# Fitting a Minibinder to the Helices of a DUF2524 Protein

How does a small protein hold on to a helical surface where oily side chains lie among charged ones? Covering a hydrophobic group is generally favorable, but covering a charge strips away its water, a cost that a polar partner must repay. That is the problem posed by our target, a DUF2524 domain-containing protein.

The target sequence: MATRQSIDEFIQKSTETLEFANEQFDLSSRQEHYNEEEFSKAQLMLENTVNELEKLKDVANDQQRERLDRARVQIQSLQNQMILGISYDNE

The starting minibinder, 69 residues long: MSIIERILRAIRRRARAKGQQRFRFLLYFFAIVAELMDDDDPRFERWFERVAERNPDAREVLEEVRREQ

Structure prediction before any mutation:
């Protein structure tokens, strides 16, 4: 069973990661020049978030695992939105 | 309707509007947080408030939800 403290730590770390990723997406969509290094860093941070989530699944009960699986899908959807983000607005 | 549901509804409404892509990211994040918390967990609003201190989009949502009460 994942502890309340470990979930709180994951949410806090994930909040920082998602705020950084959102900022990089906003900058890349508004700028003519793509900052590949910052964009790659944001993607790496999101991937590390998925890895941390998978570690939480190791100590989760069945209901917690189901919730973490849904969260993983949402994070991977966000990663995809970042790759397609400028194109998505132009559609 | 719980505070969690009202917040997510408000974000979803804004995320569907044209030119409001930034609310899609907010929606994804708080959908994740809602999945990780128990129903009626009071920590969701506290986490949302902490984000709203640094994120004006989240602040708009929080002000709307509190105005509806």
């Amino acid at each position: 069973m994942a502890t309340r403290q470990s979930i709180d730590e994951f949410i806090q770390k994930s909040t920082e990661t998602l705020e950084f990723a959102n900022e990089q997406f906003d900058l890349s969509s508004r700028q003519e020049h793509y900052n590949e290094e910052e964009f790659s860093k944001a993607q790496l941070m999101l991937e590390n978030t998925v890895n941390e989530l998978e570690k939480l699944k190791d100590v989760a009960n069945d209901q917690q695992r189901e919730r973490l699986d849904r969260a993983r899908v949402q994070i991977q959807s966000l990663q995809n939105q970042m790759i397609l983000g400028i194109s998505y607005d132009n559609e | 309707m719980s505070i969690i549901e009202r917040i997510l509804r408000a974000i979803r409404r804004r995320a569907r509007a044209k030119g409001q892509q930034r609310f899609r990211f907010l929606l994804y994040f708080f959908a994740i947080v809602a999945e990780l918390m128990d129903d009626d967990d009071p920590r969701f609003e506290r986490w949302f408030e902490r984000v709203a201190e640094r994120n004006p989009d989240a602040r708009e949502v929080l002000e709307e939800v509190r105005r509806e009460q």

Every structure and binding outcome here is computed, and none has been measured. Each variant makes one change to the baseline, meaning the best design so far, and is judged against it.

## 1. Phe29Val

Should we expect Phe29Val to boost binding? Yes, a boost is predicted. The starting design has no reliable placement on the target, whereas this variant settles with Val29, in binder helix 2, against target Leu78. The phenyl ring may have been too bulky to let the helix seat. Val29 enters the baseline.

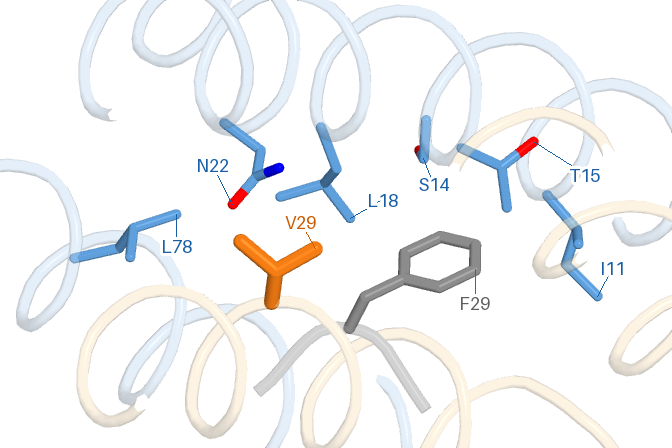
Phe29Val, with the old side chain in gray, the new one in orange and target residues, including Leu18, Asn22 and Leu78, in blue. Throughout, dashed lines are the polar contacts of just the one model drawn; a bond that most other predictions lack is treated as absent in the text.

## 2. Glu35Leu

Which word fits the predicted binding of Glu35Leu, stronger or weaker? Weaker, by a wide margin. Glu35, in helix 2, forms a salt bridge with target Arg70, rests against Arg70 and Ala71, and hydrogen-bonds through its backbone to Arg67. With leucine, no dependable complex emerges, plausibly because a hydrocarbon cannot answer the arginine's charge. Glu35 stays.

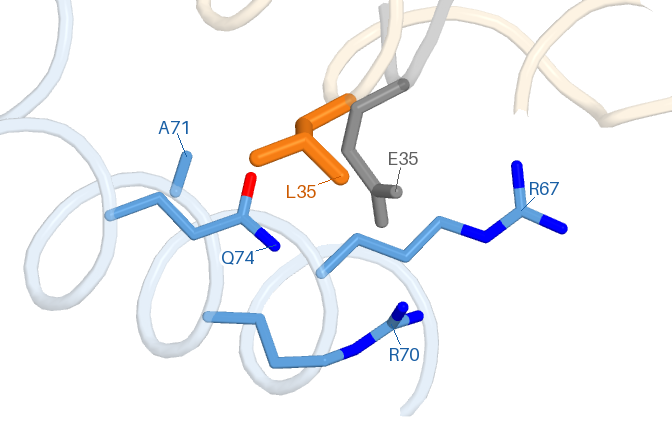
Glu35Leu beside target Arg67, Arg70, Ala71 and Gln74.

## 3. Ile32Trp

How would Ile32Trp alter the interaction with the target? It is predicted to weaken it greatly. Ile32, in helix 2, nestles among target Leu18, Gln74, Ile75 and Leu78, with a backbone hydrogen bond to Gln74. Tryptophan leaves the binder's placement uncertain. Both residues are hydrophobic, so the likely trouble is the size of the indole ring. We keep Ile32.

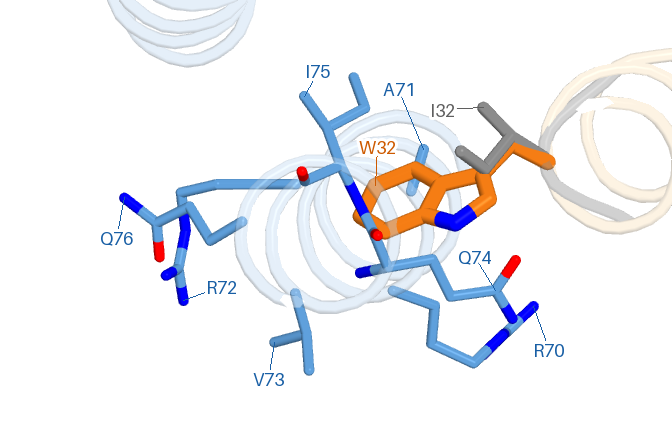
Ile32Trp laid onto the baseline's pose, near target Ala71, Gln74 and Ile75.

## 4. Trp47Arg

Suppose we introduce Trp47Arg. Is binding predicted to drop? No, it is predicted to rise. Trp47, in helix 3, lies against target Thr15 and Glu19, hydrogen-bonding to Glu19 and the backbone of Thr15. Arginine still touches Thr15 and forms a salt bridge with Glu19.

Elsewhere, binder Phe25 loses touch with target Ala21, and binder Ile32 loses its hydrogen bond to target Gln74. A more polar partner for the glutamate seems to outweigh these losses. Arg47 is carried forward.

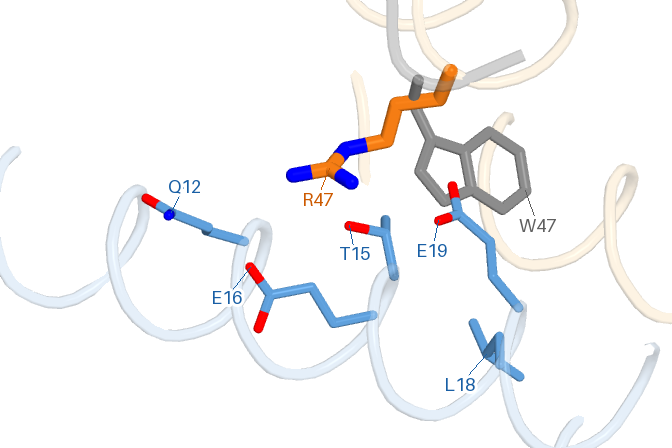
Trp47Arg with target Gln12, Thr15, Glu16 and Glu19.

## 5. Phe25Tyr

Is the predicted effect of Phe25Tyr on affinity positive, negative or null? Strongly negative. The binder's Phe25, in helix 2, is surrounded by the target's Asn22, Phe25, Leu78, Gln81 and Met82. Tyrosine adds only a hydroxyl, yet the variant has no convincing binding mode. That hydroxyl probably lacks either room or a hydrogen-bond partner. Phenylalanine remains.

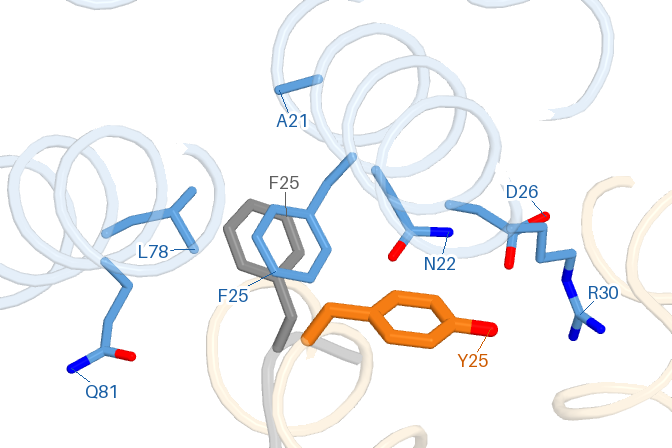
Phe25Tyr laid onto the baseline's pose, among target Asn22, Phe25, Leu78 and Gln81.

## 6. Met37Leu

Does Met37Leu make a worse binder than the baseline? Yes, it is predicted to bind far worse. Met37, in the loop after helix 2, leans on target Ile11 and hydrogen-bonds through its backbone to target Arg67. With leucine, the complex is no longer well defined. Perhaps a branched side chain cannot follow the path of flexible methionine, which we retain.

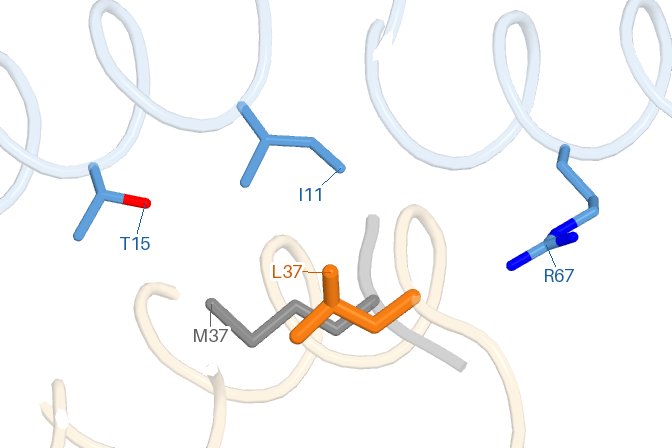
Met37Leu near target Ile11, Thr15 and Arg67.

## 7. Gln21Thr

Should we expect tighter binding from Gln21Thr? No, the prediction is about level. Gln21, in helix 2, touches target Phe25, and threonine does the same. These neutral polar residues appear to serve equally well despite their different shapes. The baseline keeps Gln21.

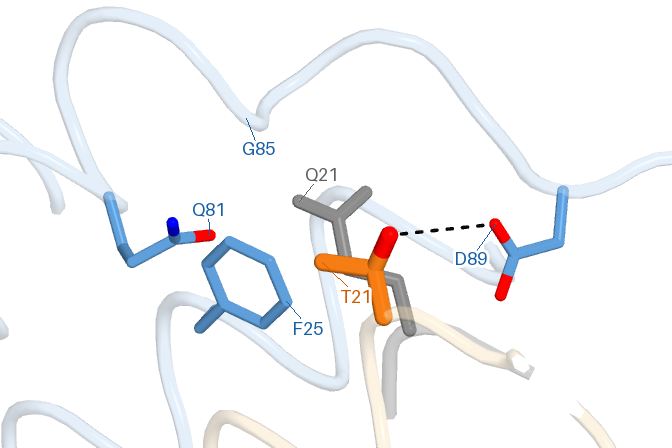
Gln21Thr with target Phe25, Gln81, Gly85 and Asp89.

## 8. Arg22His

Stronger or weaker: what is predicted for Arg22His? Weaker binding. Arg22, in helix 2, forms a salt bridge with target Asp26 and lies along Ser29 and Arg30, despite the latter's like charge. Histidine loses the bridge and only grazes Ser29 and Arg30, while binder Leu36 loses its backbone hydrogen bond to target Arg67. Arginine's reach and charge seem worth the nearby repulsion, and it stays.

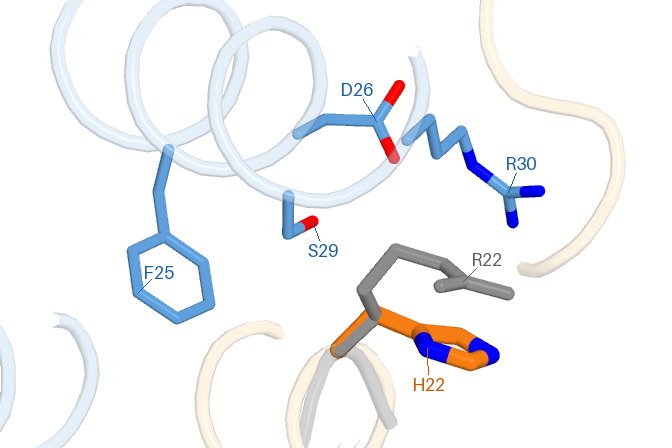
Arg22His beside target Asp26, Ser29 and Arg30.

## 9. Arg22Trp

What would Arg22Trp do to the interaction? It is expected to weaken it severely. Where arginine pairs with target Asp26 and contacts Ser29 and Arg30, tryptophan yields no trustworthy arrangement at all. Together with the histidine result, this suggests that a ring is a poor substitute for a flexible, positively charged chain here. Arg22 is retained.

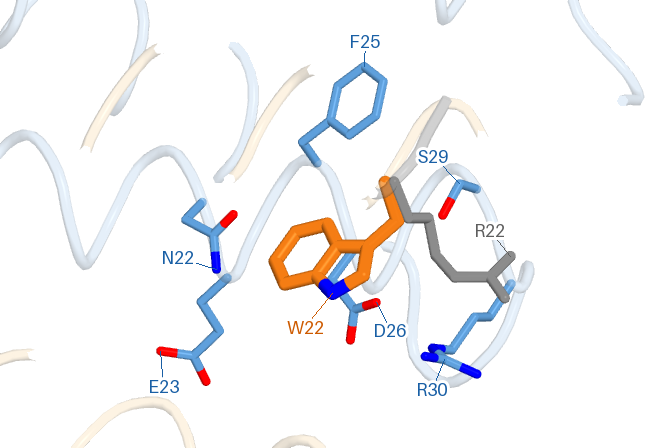
Arg22Trp laid onto the baseline's pose, near target Phe25, Asp26, Ser29 and Arg30.

## 10. Gln21Lys

Assume we make Gln21Lys. Does predicted binding fall? No, it rises. Glutamine rests on target Phe25, whereas lysine merely brushes target Phe25, Leu84, Gly85 and Asp89. Such light contacts do not explain the gain. Attraction to Asp89 may contribute, although no salt bridge appears. Lys21 joins the baseline.

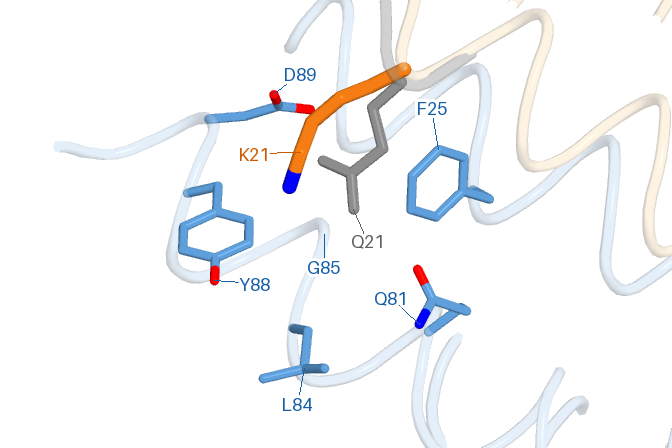
Gln21Lys with target Phe25, Leu84, Gly85 and Asp89.

## 11. Val51Ile

Is Val51Ile positive, negative or neutral for computed affinity? Very negative. Val51, in helix 3, sits against target Glu19, and so does isoleucine. The contacts leave this large effect unexplained, though there may be little space for an extra carbon. Val51 stays.

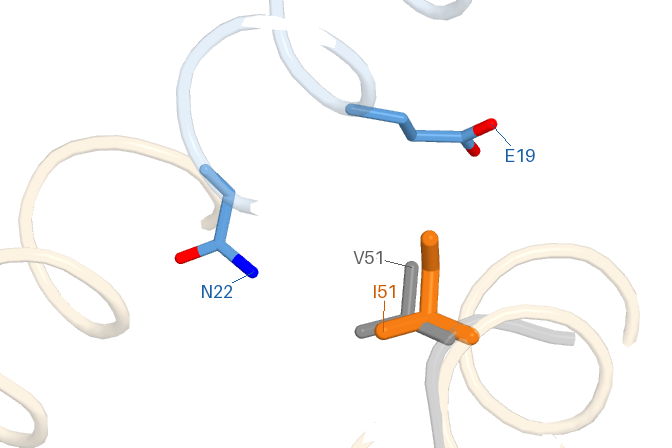
Val51Ile beside target Glu19 and Asn22.

## 12. Arg47His

Is the binder worse off after Arg47His? No, it is predicted to bind better. Both residues lie against target Thr15 and Glu19, but histidine replaces the salt bridge to Glu19 with a hydrogen bond. Since tryptophan also offers that bond, histidine's advantage may lie in delivering it from a compact polar side chain. A full positive charge seems unnecessary. His47 is carried forward.

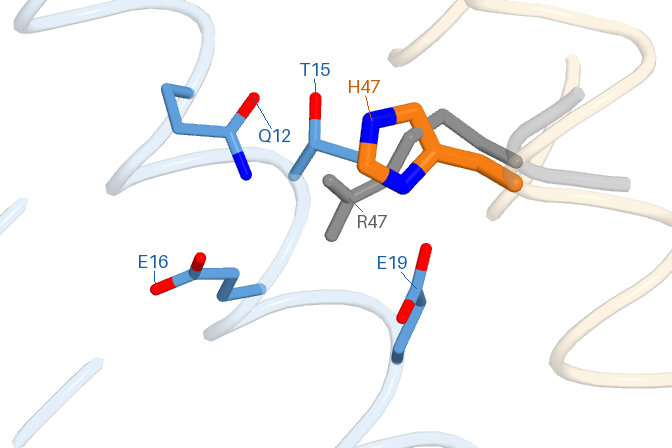
Arg47His with target Gln12, Thr15, Glu16 and Glu19.

## 13. Arg43Lys

Should we anticipate a boost from Arg43Lys? No, expect binding to decline. Arg43, in helix 3, forms a salt bridge with target Asp8, while lysine makes only glancing contact with target Gln12. The charge is unchanged, so the bridge probably depends on arginine's longer reach and broad guanidinium group. We keep Arg43.

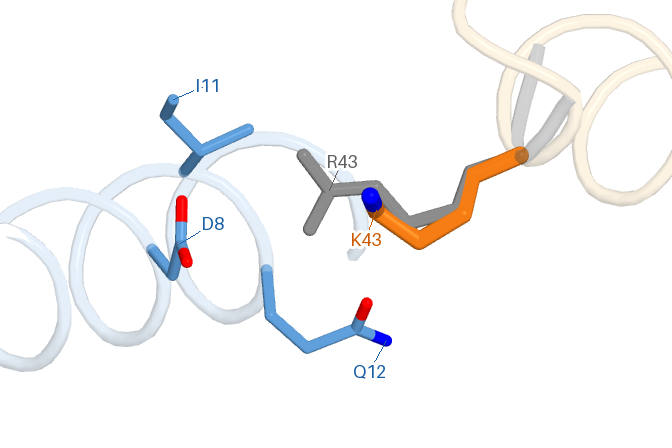
Arg43Lys near target Asp8, Ile11 and Gln12.

## 14. Lys21Asn

Would you call the modelled binding of Lys21Asn stronger or weaker? Much weaker. In the current baseline, Lys21 contacts target Phe25 and Asn90, and asparagine keeps only Phe25. Losing length and charge together may matter, which would fit lysine's advantage over glutamine and the tie between glutamine and threonine. Lys21 remains.

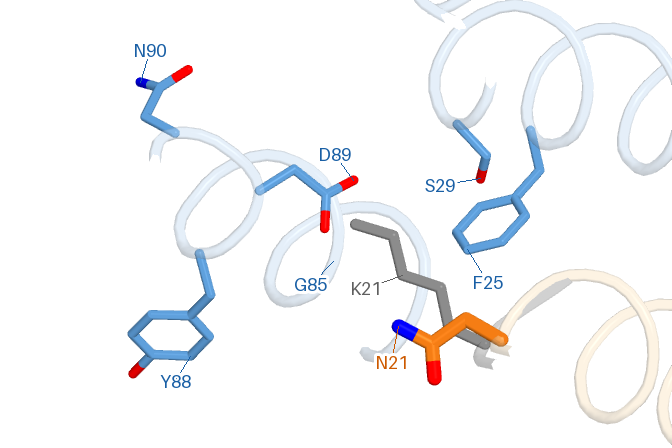
Lys21Asn with target Phe25, Asp89 and Asn90.

## 15. Val51Glu

How would Val51Glu affect the interaction? It would weaken it sharply, according to the prediction. Valine touches target Glu19, and with glutamate in its place the binder cannot be positioned reliably. Repulsion between the acids is plausible, but the isoleucine result suggests that size or shape also counts. The baseline keeps Val51.

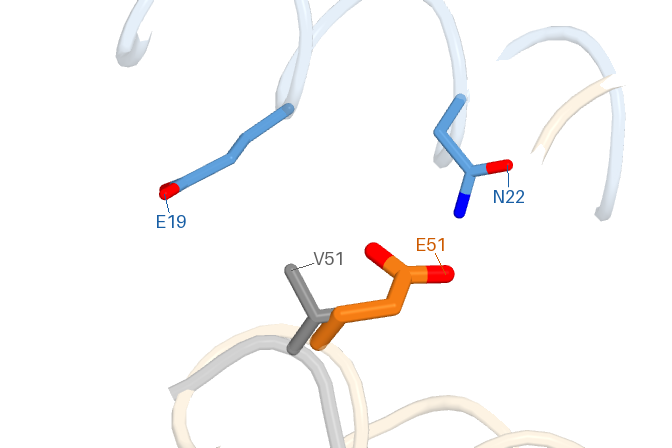
Val51Glu laid onto the baseline's pose, beside target Glu19 and Asn22.

## 16. Tyr28Gly

Imagine introducing Tyr28Gly. Is binding predicted to drop? No, it is predicted to improve. Tyr28, in helix 2, presses against target Leu78 and Gln81, while glycine scarcely reaches Leu78. Binder Val29 also loses its contact with Leu78.

In exchange, binder Arg22, Phe25 and Leu36 gain packing against target Asp26, Ala21 and Phe10, respectively. Glycine usually destabilizes a helix, but removing the ring may let this one settle better along its length. Gly28 enters the baseline.

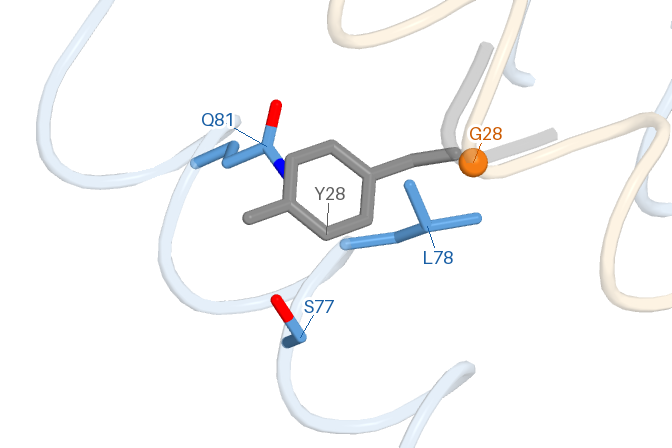
Tyr28Gly near target Ser77, Leu78 and Gln81.

## 17. Asn55Phe

Is the expected effect of Asn55Phe on affinity positive, negative or null? Negative, and large. Asn55, in the loop after helix 3, just skims target Asn22 and Asp26. Phenylalanine lies against target Glu23 and Asp26, and binder Arg22 loses its packing against Asp26. The ring may shield these acids from water without offering a polar partner. Asn55 stays.

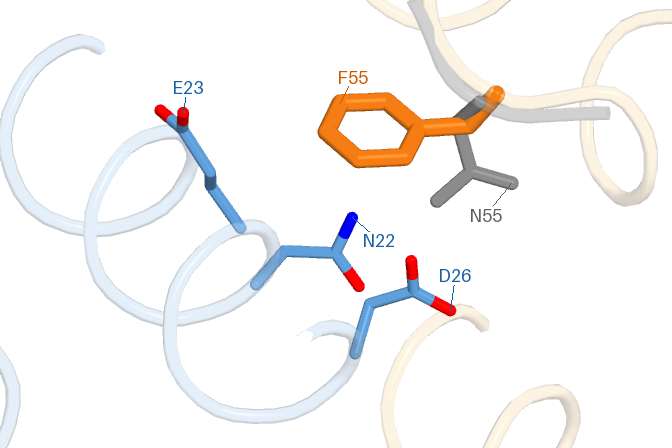
Asn55Phe with target Asn22, Glu23 and Asp26.

## 18. Arg43Tyr

Does Arg43Tyr leave us with a poorer binder than the baseline? Yes, predicted binding is worse. Tyrosine gives up the salt bridge to target Asp8, instead hydrogen-bonding to that residue's backbone and touching Asp8 and Ile11.

The whole binder also shifts. Its Lys21 leaves target Phe25 and hydrogen-bonds to Ser29, while its Arg24 gains a hydrogen bond to target Asn22 and contact with Leu78. Binder Arg22 loses both its packing and its salt bridge with target Asp26. The new contacts apparently cannot repay the lost charge pairs, so Arg43 remains.

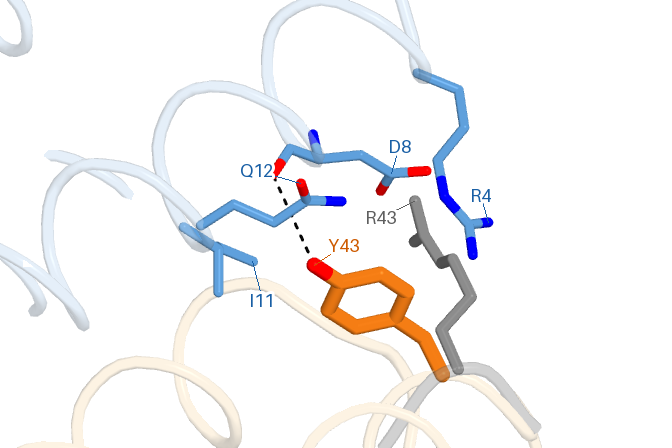
Arg43Tyr, with the old binder laid onto the new pose, near target Arg4, Asp8, Ile11 and Gln12.

## 19. Ile3Arg

Should we expect Ile3Arg to improve binding? No, expect about the same. Position 3 lies in helix 1, where neither isoleucine nor arginine makes lasting contact with the target, which presumably explains the indifference. The baseline keeps Ile3.

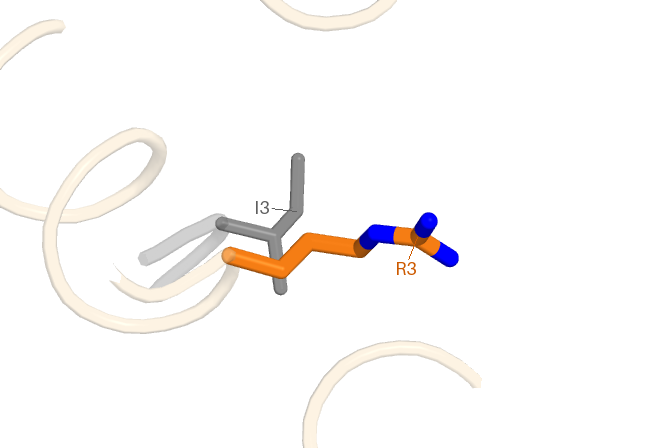
Ile3Arg, with no target residue close enough to be drawn.

## What does this target want from a binder?

The best design overall carries Gln21Lys, Tyr28Gly, Phe29Val and Trp47His, and it is predicted to bind far better than the start, with a well-defined interface.

Its sequence: MSIIERILRAIRRRARAKGQKRFRFLLGVFAIVAELMDDDDPRFERHFERVAERNPDAREVLEEVRREQ

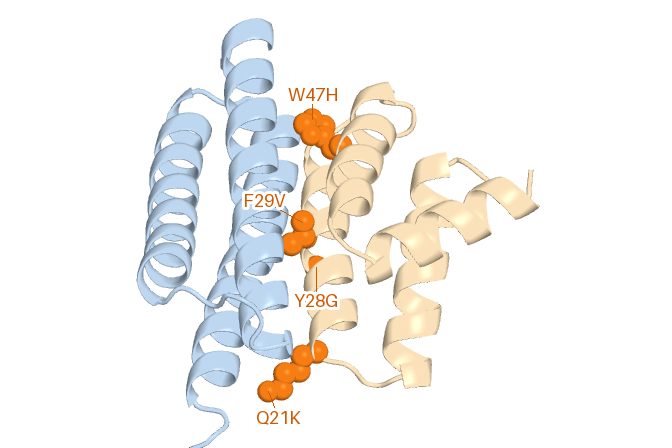
The whole final complex, with the target in pale blue, the binder in pale orange and side chains that differ from the start as orange spheres.

The predictions favor a closely fitted hydrophobic face on binder helix 2. Its Phe25, Val29 and Ile32 cover the patch around target Leu18, Phe25, Ile75 and Leu78, with glycine preferred to tyrosine at binder position 28. Binder Val33, Leu36 and the loop residue Met37 extend that face to target Thr15, Phe10 and Ile11.

Around it, they favor complementary charges: binder Arg22 for target Asp26, binder Glu35 for target Arg70, and binder Arg43 for target Asp8. Binder Asp38, Arg50, Arg54 and Asp57 also pair with target Arg67, Glu19, Glu23 and Arg30, respectively, though no variant tests them. Among the residues tried, the binder does best with a long, positive lysine at 21, a compact, hydrogen-bonding histidine at 47 and a small valine at 51.

The predictions argue against large rings at binder positions 29 and 32, an oily ring against the target's acids at 55, and giving up the salt bridges at 22, 35 and 43. They also warn that similar side chains need not be interchangeable: tyrosine at 25, leucine at 37, lysine at 43 and isoleucine at 51 all lower the expected affinity.